# Tuning a nanobody against a phage head-tail adaptor

The starting design is a 119-residue nanobody that sits across strands and a neighboring loop of its target, a putative SPP1-family phage head-tail adaptor from Sporomusaceae. All structures and binding effects here are computed estimates, untested by experiment.

Target sequence: MSVAAKNKKIILQEPIKVEDDKGGRAVTGYNSYTVWAEFWKPKVVTADSTGTMLSELTRNIIIWRRSDIRKGWRVLYGSKIFSVEHVYDWEKNETMLVCKEVVR

Starting nanobody: QVQLAETGGGLVQPGGARTLSCAASESLGPHDLWGWYRQAPGKPRELVAEIHGFGIKIYGDSLKGRFTISRDNAANTVNLQMNNLAPEDTALYYCNAYKFKDWGDDVYWGQGTQVTVSS

This is the structural model for those sequences.
């Protein structure tokens, strides 16, 4: 079947954190990397453990394998921003990013 | 259909500077990606620079901070400022646009403009 499943261009963003003089940590910027990605269909996450409804969509994003991505990174896709929640090795040479769209 | 036209190529002395410009036939959205790529004879095409609508700029590793990408939304152009040029920068430089759509993003390429740095 089709070989070109990774047909969406995304920007991976690694937060740059710097400790301030008051012991807090602040994100001062991002290191950015453009990669090709495959998006799976979004899933609606419904939470009812506390009675709070979640409006965020969970999105699985497949990229070629890399080992540097951690929870807290962001993915930009067009006007959309996703937060990386989980990172897994996937298939032989891929990485799966489990992401939530950042909505306010 | 977006058409891209590069200008600004030519012969440059080592250590010189040059600005490439790319004009698009249609307006690109604020989140669309513009890029410059280059290809030297016998080598694969490589990323030179990309600019995202939020102003994020991404550069190829081999450029050592000598190149700057910028966009001018009013002129519907993207520019590549190249400084301190060396013979290894000799290549055909291509403008690229990536337009986000609901179903099937589009990719557009220019025909390229030659930059030649004499040794």
């Amino acid at each position: 079947m089709s070989v070109a499943a990774k047909n969406k261009k995304i920007i991976l963003q690694e937060p740059i954190k710097v400790e301030d003089d008051k012991g807090g940590r602040a994100v001062t910027g991002y290191n950015s990397y453009t990669v090709w990605a495959e998006f799976w269909k979004p899933k609606v996450v419904t939470a009812d453990s506390t009675g709070t409804m979640l409006s965020e969509l969970t999105r699985n994003i497949i990229i070629w394998r890399r080992s540097d991505i951690r929870k807290g990174w962001r993915v930009l896709y067009g006007s959309k921003i996703f937060s990386v929640e989980h990172v897994y090795d996937w298939e032989k040479n891929e990485t799966m990013l489990v992401c939530k769209e950042v909505v306010r | 259909q977006v058409q891209l036209a590069e200008t600004g190529g030519g012969l440059v002395q080592p250590g010189g500077a040059r600005t490439l410009s790319c004009a698009a036939s249609e307006s690109l959205g604020p989140h669309d990606l513009w890029g410059w790529y280059r290809q030297a004879p016998g080598k694969p095409r490589e990323l030179v620079a990309e600019i995202h609508g939020f102003g994020i700029k991404i550069y190829g590793d081999s450029l050592k901070g000598r190149f700057t990408i910028s966009r001018d939304n009013a002129a519907n152009t993207v520019n590549l400022q190249m400084n301190n040029l060396a013979p290894e920068d000799t290549a055909l430089y291509y403008c690229n646009a990536y337009k986000f759509k609901d179903w099937g993003d589009d990719v557009y390429w220019g025909q390229g403009t030659q930059v030649t740095v004499s040794s």

Numbering is sequential along each chain, without an antibody scheme, and target residues are always marked as such.

Nanobody Glu50 forms a salt bridge with target Lys9, which Tyr37 hydrogen-bonds and Leu33 touches. His52 and Ile58 cover target Ile11, while Tyr98 lies against target Trp36. His31, Phe100 and Asp105 meet the stretch from target Tyr77 to Ser79.

## The CDR3 aromatics

How does the Tyr98→Gln variant stack up against the starting design? It falls far behind in predicted binding. Tyr98 hydrogen-bonds to the backbone of target Asn7 and Lys9 and rests against target Lys9 and Trp36. With glutamine, no reliable binding pose emerges, suggesting that a flexible amide cannot replace the ring.

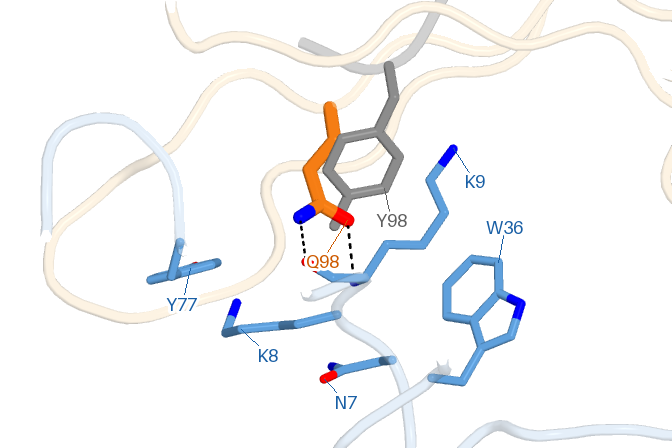
Tyr98→Gln, with the old side chain gray, the new one orange, and target residues including Asn7, Lys9 and Trp36 blue. The close-ups each come from a single predicted structure, whose polar contacts are dashed; a bond that most other predictions lack is treated as absent in the text.

Is there any binding benefit from Phe100→Trp with Gly104→Pro? None; the pair is a large predicted liability. Phe100 lies against target Tyr77 and Gly78, and Gly104 grazes target Lys8. The variant cannot be placed with confidence, and either tryptophan's bulk or proline's rigidity could be responsible.

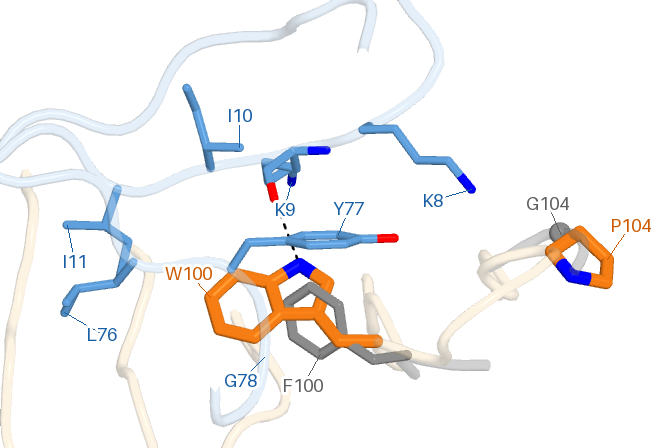
Phe100→Trp and Gly104→Pro near target Lys8, Tyr77 and Gly78.

Would Phe100→Tyr make a stronger or a weaker candidate? Stronger, by prediction, and it becomes the current lead. The ring keeps its contacts with target Tyr77 and Gly78, and now also touches target Lys9 and hydrogen-bonds to its backbone. The added hydroxyl probably anchors a ring that already fits.

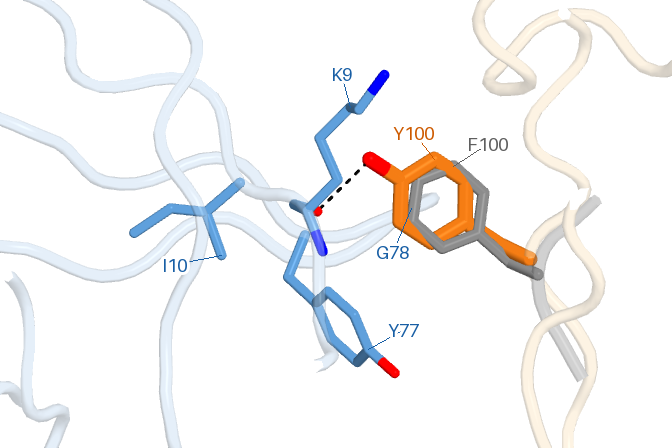
Phe100→Tyr near target Lys9, Tyr77 and Gly78.

Is Tyr100→Leu likely to make the binder stickier? No, it is predicted to be far less sticky. Leucine lacks both the flat ring that meets target Tyr77 and the hydroxyl that reaches the backbone of target Lys9, and the modeled placement becomes uncertain.

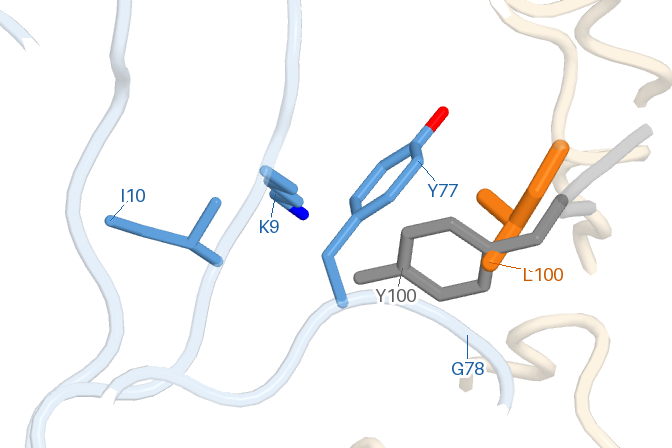
Tyr100→Leu near target Lys9, Tyr77 and Gly78.

## Around target Lys9 and Trp36

How does Glu50→His compare with the current lead? It trails far behind in modeled binding. Glu50, in CDR2, pairs with the charge of target Lys9 and hydrogen-bonds to target Thr34. Histidine yields no dependable pose, plausibly because it offers the lysine no negative charge.

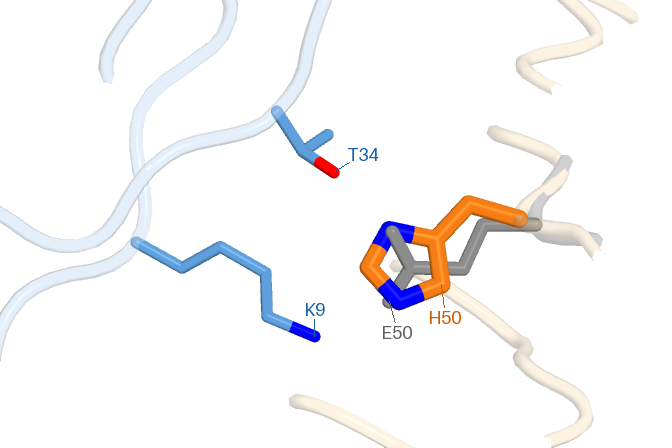
Glu50→His, laid onto the earlier design's pose, near target Lys9 and Thr34.

Does binding benefit from Tyr100→Glu? No, the mutation is a large predicted liability. Tyrosine's contacts with target Lys9, Tyr77 and Gly78 give way to an unresolved pose. Despite the nearby lysine, this position seems to need a ring more than a charge.

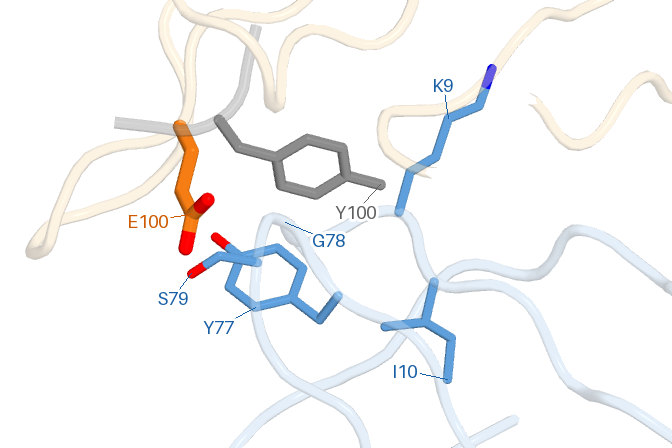
Tyr100→Glu near target Lys9, Tyr77 and Gly78.

Would the Tyr98→Leu variant bind more strongly or more weakly? More weakly, the prediction says. Leucine still touches target Lys9 but loses the backbone hydrogen bonds and the contacts with target Lys8 and Trp36. Nanobody Trp103 gains contacts with target Lys8, Phe39 and Arg59, apparently too little to compensate.

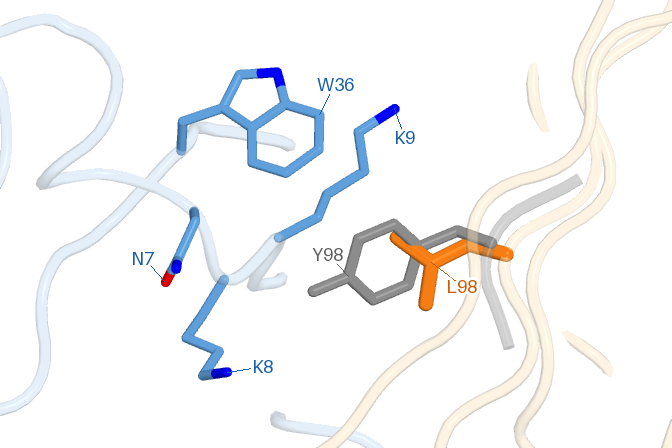
Tyr98→Leu near target Asn7, Lys8, Lys9 and Trp36.

Is Glu50→Asp likely to tighten the binder's hold? Yes, a tighter hold is predicted, and the mutation is kept. Aspartate preserves the salt bridge to target Lys9 and the hydrogen bond to target Thr34, which it now also nestles against. Leu33 gains contact with target Ile11 and Thr34, and Tyr37 settles against target Lys9. The shorter acid may let its neighbors approach more closely.

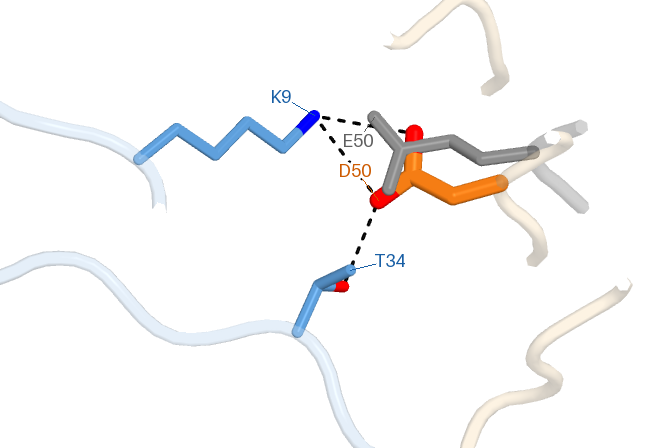
Glu50→Asp near target Lys9 and Thr34.

Where does Val107→Asn stand against the current lead? It comes out ahead in predicted binding and takes over. Both side chains at this CDR3 position touch target Trp36, so the contacts do not explain the gain.

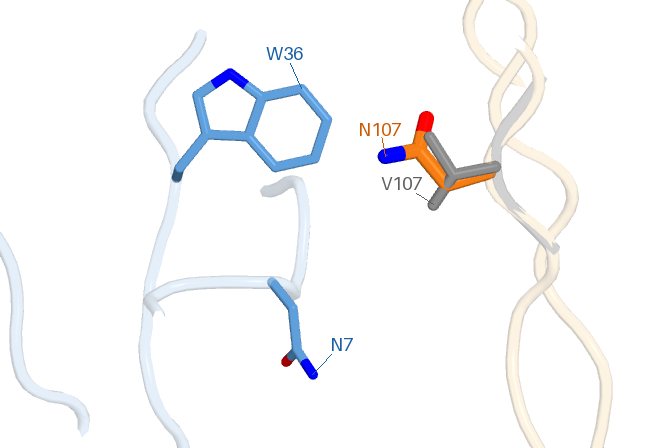
Val107→Asn near target Asn7 and Trp36.

Is anything gained from Asp50→Glu? No, the reversal is a predicted liability. The bonds to target Lys9 and Thr34 survive, but Tyr37 no longer rests against target Lys9 and loses its hydrogen bond and packing with target Trp36. With charge unchanged, side-chain length is the likely cause.

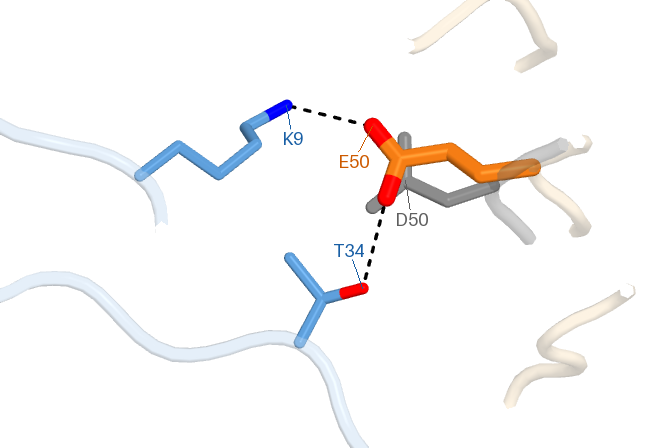
Asp50→Glu near target Lys9 and Thr34.

## CDR1 and CDR2

Would Leu33→Arg give a stronger or a weaker candidate? A much weaker one, by prediction. Leu33, in CDR1, fits against target Lys9, Ile11 and Thr34, whereas arginine leaves no credible pose. A long, positive side chain may both crowd this spot and repel the lysine.

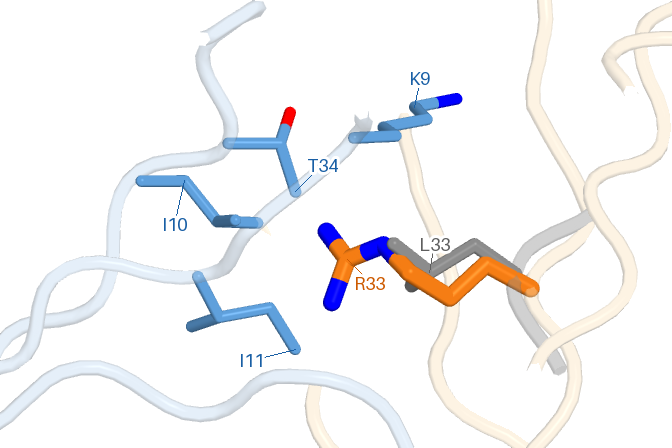
Leu33→Arg, laid onto the earlier design's pose, near target Lys9, Ile11 and Thr34.

Should His31→Asp make the nanobody stickier? No, predicted binding is about unchanged, and His31 stays. Either residue rests on the loop at target Gly78 and Ser79, suggesting that this CDR1 contact depends little on charge.

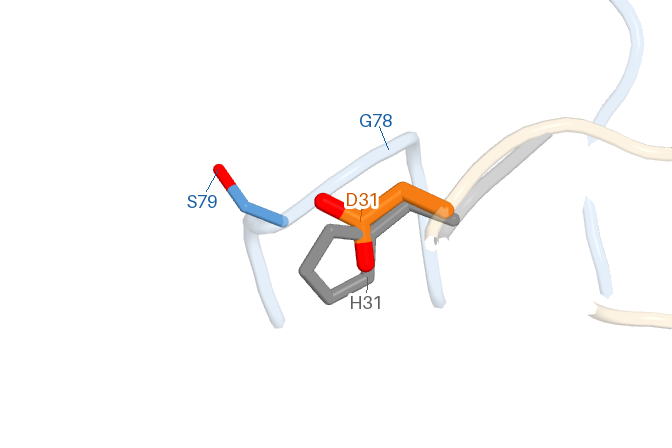
His31→Asp near target Gly78 and Ser79.

How does His52→Ala with Ile56→Leu measure up to the current lead? It moves ahead in predicted binding, and both CDR2 mutations carry forward. Ala52 gives up histidine's contact with target Ile11. Where Ile56 only brushes target Gln13, Ser32 and Leu76, Leu56 sits against target Ile11 and Ser32. Leucine may be taking over the hydrophobic contact, but neither mutation is tested alone.

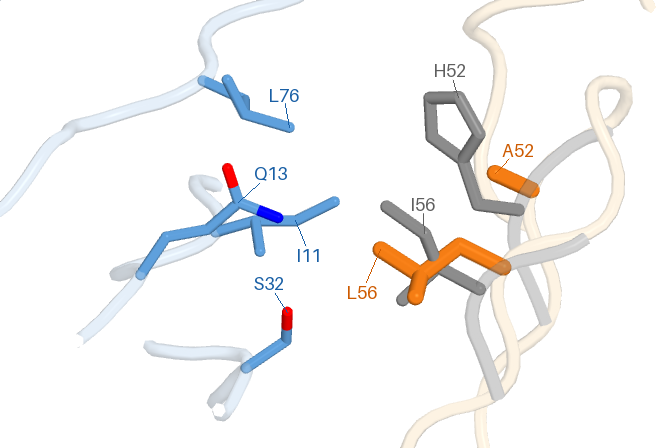
His52→Ala and Ile56→Leu near target Ile11, Gln13, Ser32 and Leu76.

## Between target Thr34 and Tyr77

Does Tyr100→Leu offer any benefit in this newer lead? None; it is again a predicted liability, though a smaller one. This time the complex holds its pose, with leucine touching target Tyr77 and Gly78 but losing both the hydrogen bond and the packing at target Lys9, the probable source of the cost. Elsewhere, His31 gains a hydrogen bond to the backbone of target Gly78, and Leu56 leaves target Ser32.

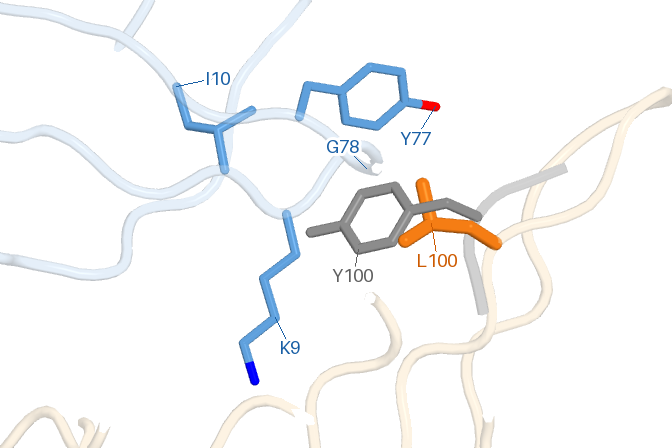
Tyr100→Leu beside target Lys9, Ile10, Tyr77 and Gly78.

Is the Asp50→Phe variant a stronger or a weaker prospect? It is expected to bind far more weakly. Phenylalanine touches target Lys9 but forms neither the salt bridge nor the hydrogen bond to target Thr34. Leu47 gains a contact with target Thr34, while Leu33 and Tyr37 lose some of theirs. Nonpolar bulk seems a poor substitute for the acid.

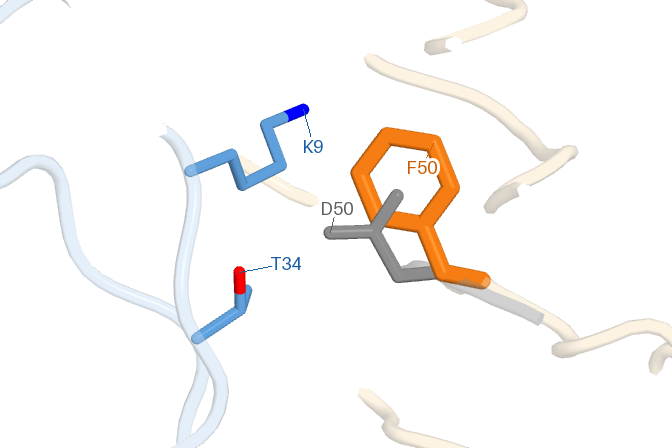
Asp50→Phe near target Lys9 and Thr34.

Are Leu33→Asn and Tyr100→Leu together likely to add stickiness? No, predicted binding drops sharply. Position 33 loses target Ile11, position 100 loses target Lys9, and Tyr37 loses its hydrogen bond to that lysine. His31 and Leu56 also shed contacts. Tyr100→Leu alone costs less in the same lead, so placing polar asparagine beside target Ile11 probably adds to the damage.

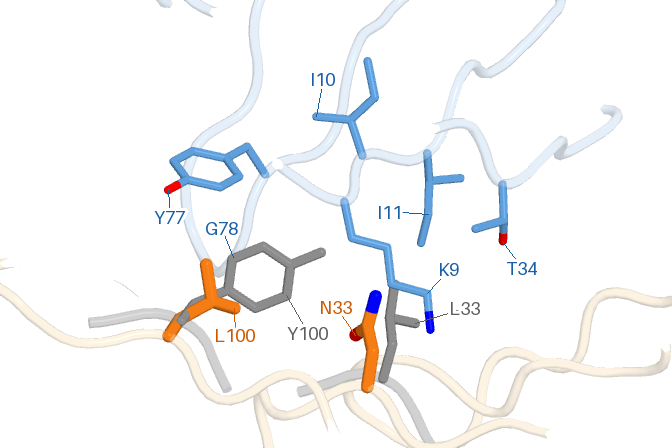
Leu33→Asn and Tyr100→Leu near target Lys9, Ile11 and Tyr77.

How does Leu33→Phe fare against the current lead? It lands behind in modeled binding. The ring keeps leucine's contacts with target Lys9 and Ile11 and adds target Ile10 and Thr34. However, Asp50 loses its hydrogen bond to target Thr34, and Leu56 lifts off target Ile11 and Ser32. The larger residue seems to gain contacts at its neighbors' expense.

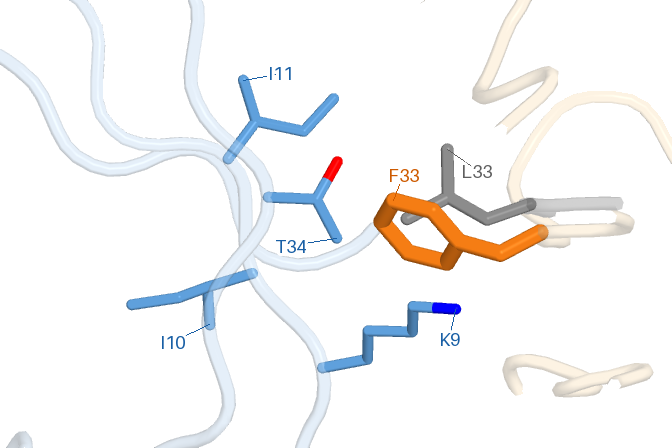
Leu33→Phe near target Lys9, Ile10, Ile11 and Thr34.

## The flanks of CDR3

Is there a binding benefit from Asp105→Asn with Asn107→Ile? No, the pair is a predicted liability. Position 105 trades its hydrogen bond and packing with target Tyr77 for hydrogen bonds to target Lys8 and the backbone of target Asn7. Ile107 still touches target Trp36 and adds target Asn7. Meanwhile, Tyr98 loses its bond to target Asn7, and Tyr100 no longer leans on target Lys9. Disturbing these tyrosines may be the cost, though neither mutation can be singled out.

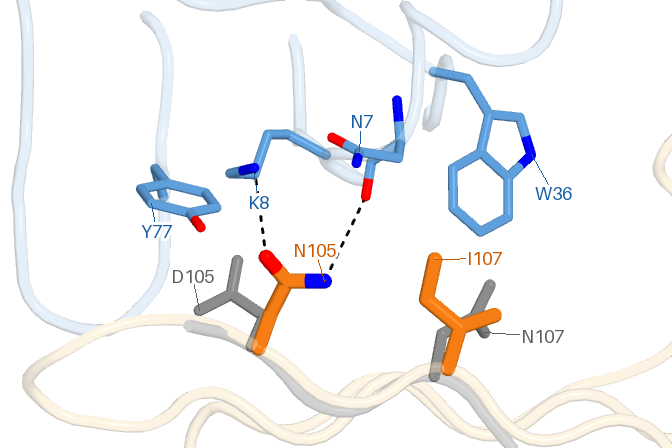
Asp105→Asn and Asn107→Ile near target Asn7, Lys8, Trp36 and Tyr77.

Would Asn96→Val strengthen or weaken the candidate? It greatly weakens predicted binding. Asn96, at the start of CDR3, hydrogen-bonds to target Lys9, and the valine variant finds no convincing pose. Valine's side chain cannot accept that bond, which may leave the lysine's charged tip short of a partner.

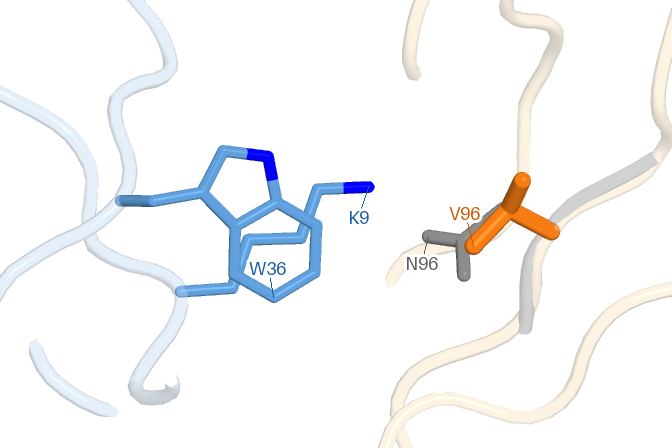
Asn96→Val, laid onto the earlier design's pose, near target Lys9 and Trp36.

## The whole interface

The best design carries Glu50→Asp, His52→Ala, Ile56→Leu, Phe100→Tyr and Val107→Asn. It is predicted to bind far better than the starting design, and its interface is modeled with confidence.

Final nanobody: QVQLAETGGGLVQPGGARTLSCAASESLGPHDLWGWYRQAPGKPRELVADIAGFGLKIYGDSLKGRFTISRDNAANTVNLQMNNLAPEDTALYYCNAYKYKDWGDDNYWGQGTQVTVSS

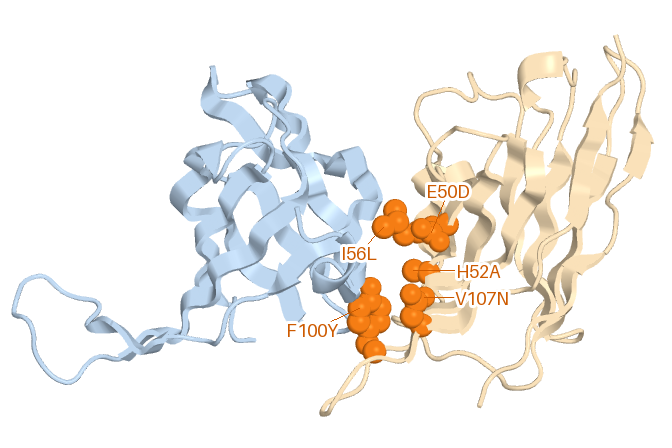
The final complex, with the target pale blue, the binder pale orange and side chains that differ from the start as orange spheres.

The predictions favor a binder that surrounds target Lys9. That means an acid at position 50, preferably the shorter aspartate, with Tyr37 and Asn96 as hydrogen-bond partners. Tyrosines at 98 and 100 reach the target backbone while laying their rings against target Trp36 and Tyr77, respectively.

Around this core, the favored design covers target Ile11 with medium-sized aliphatic residues: Leu33, Ile58 and Leu56, the last tested only alongside Ala52. It keeps Asp105 on target Tyr77 and prefers asparagine to valine at 107, while position 31 accepts histidine or aspartate.

The predictions argue against removing the acid at 50, replacing either CDR3 tyrosine at the interface with a nonaromatic residue, swapping Asn96 for nonpolar valine, or making position 33 bulkier, polar or positive. In these models, new contacts tend not to repay the loss of hydrogen bonds around target Lys9.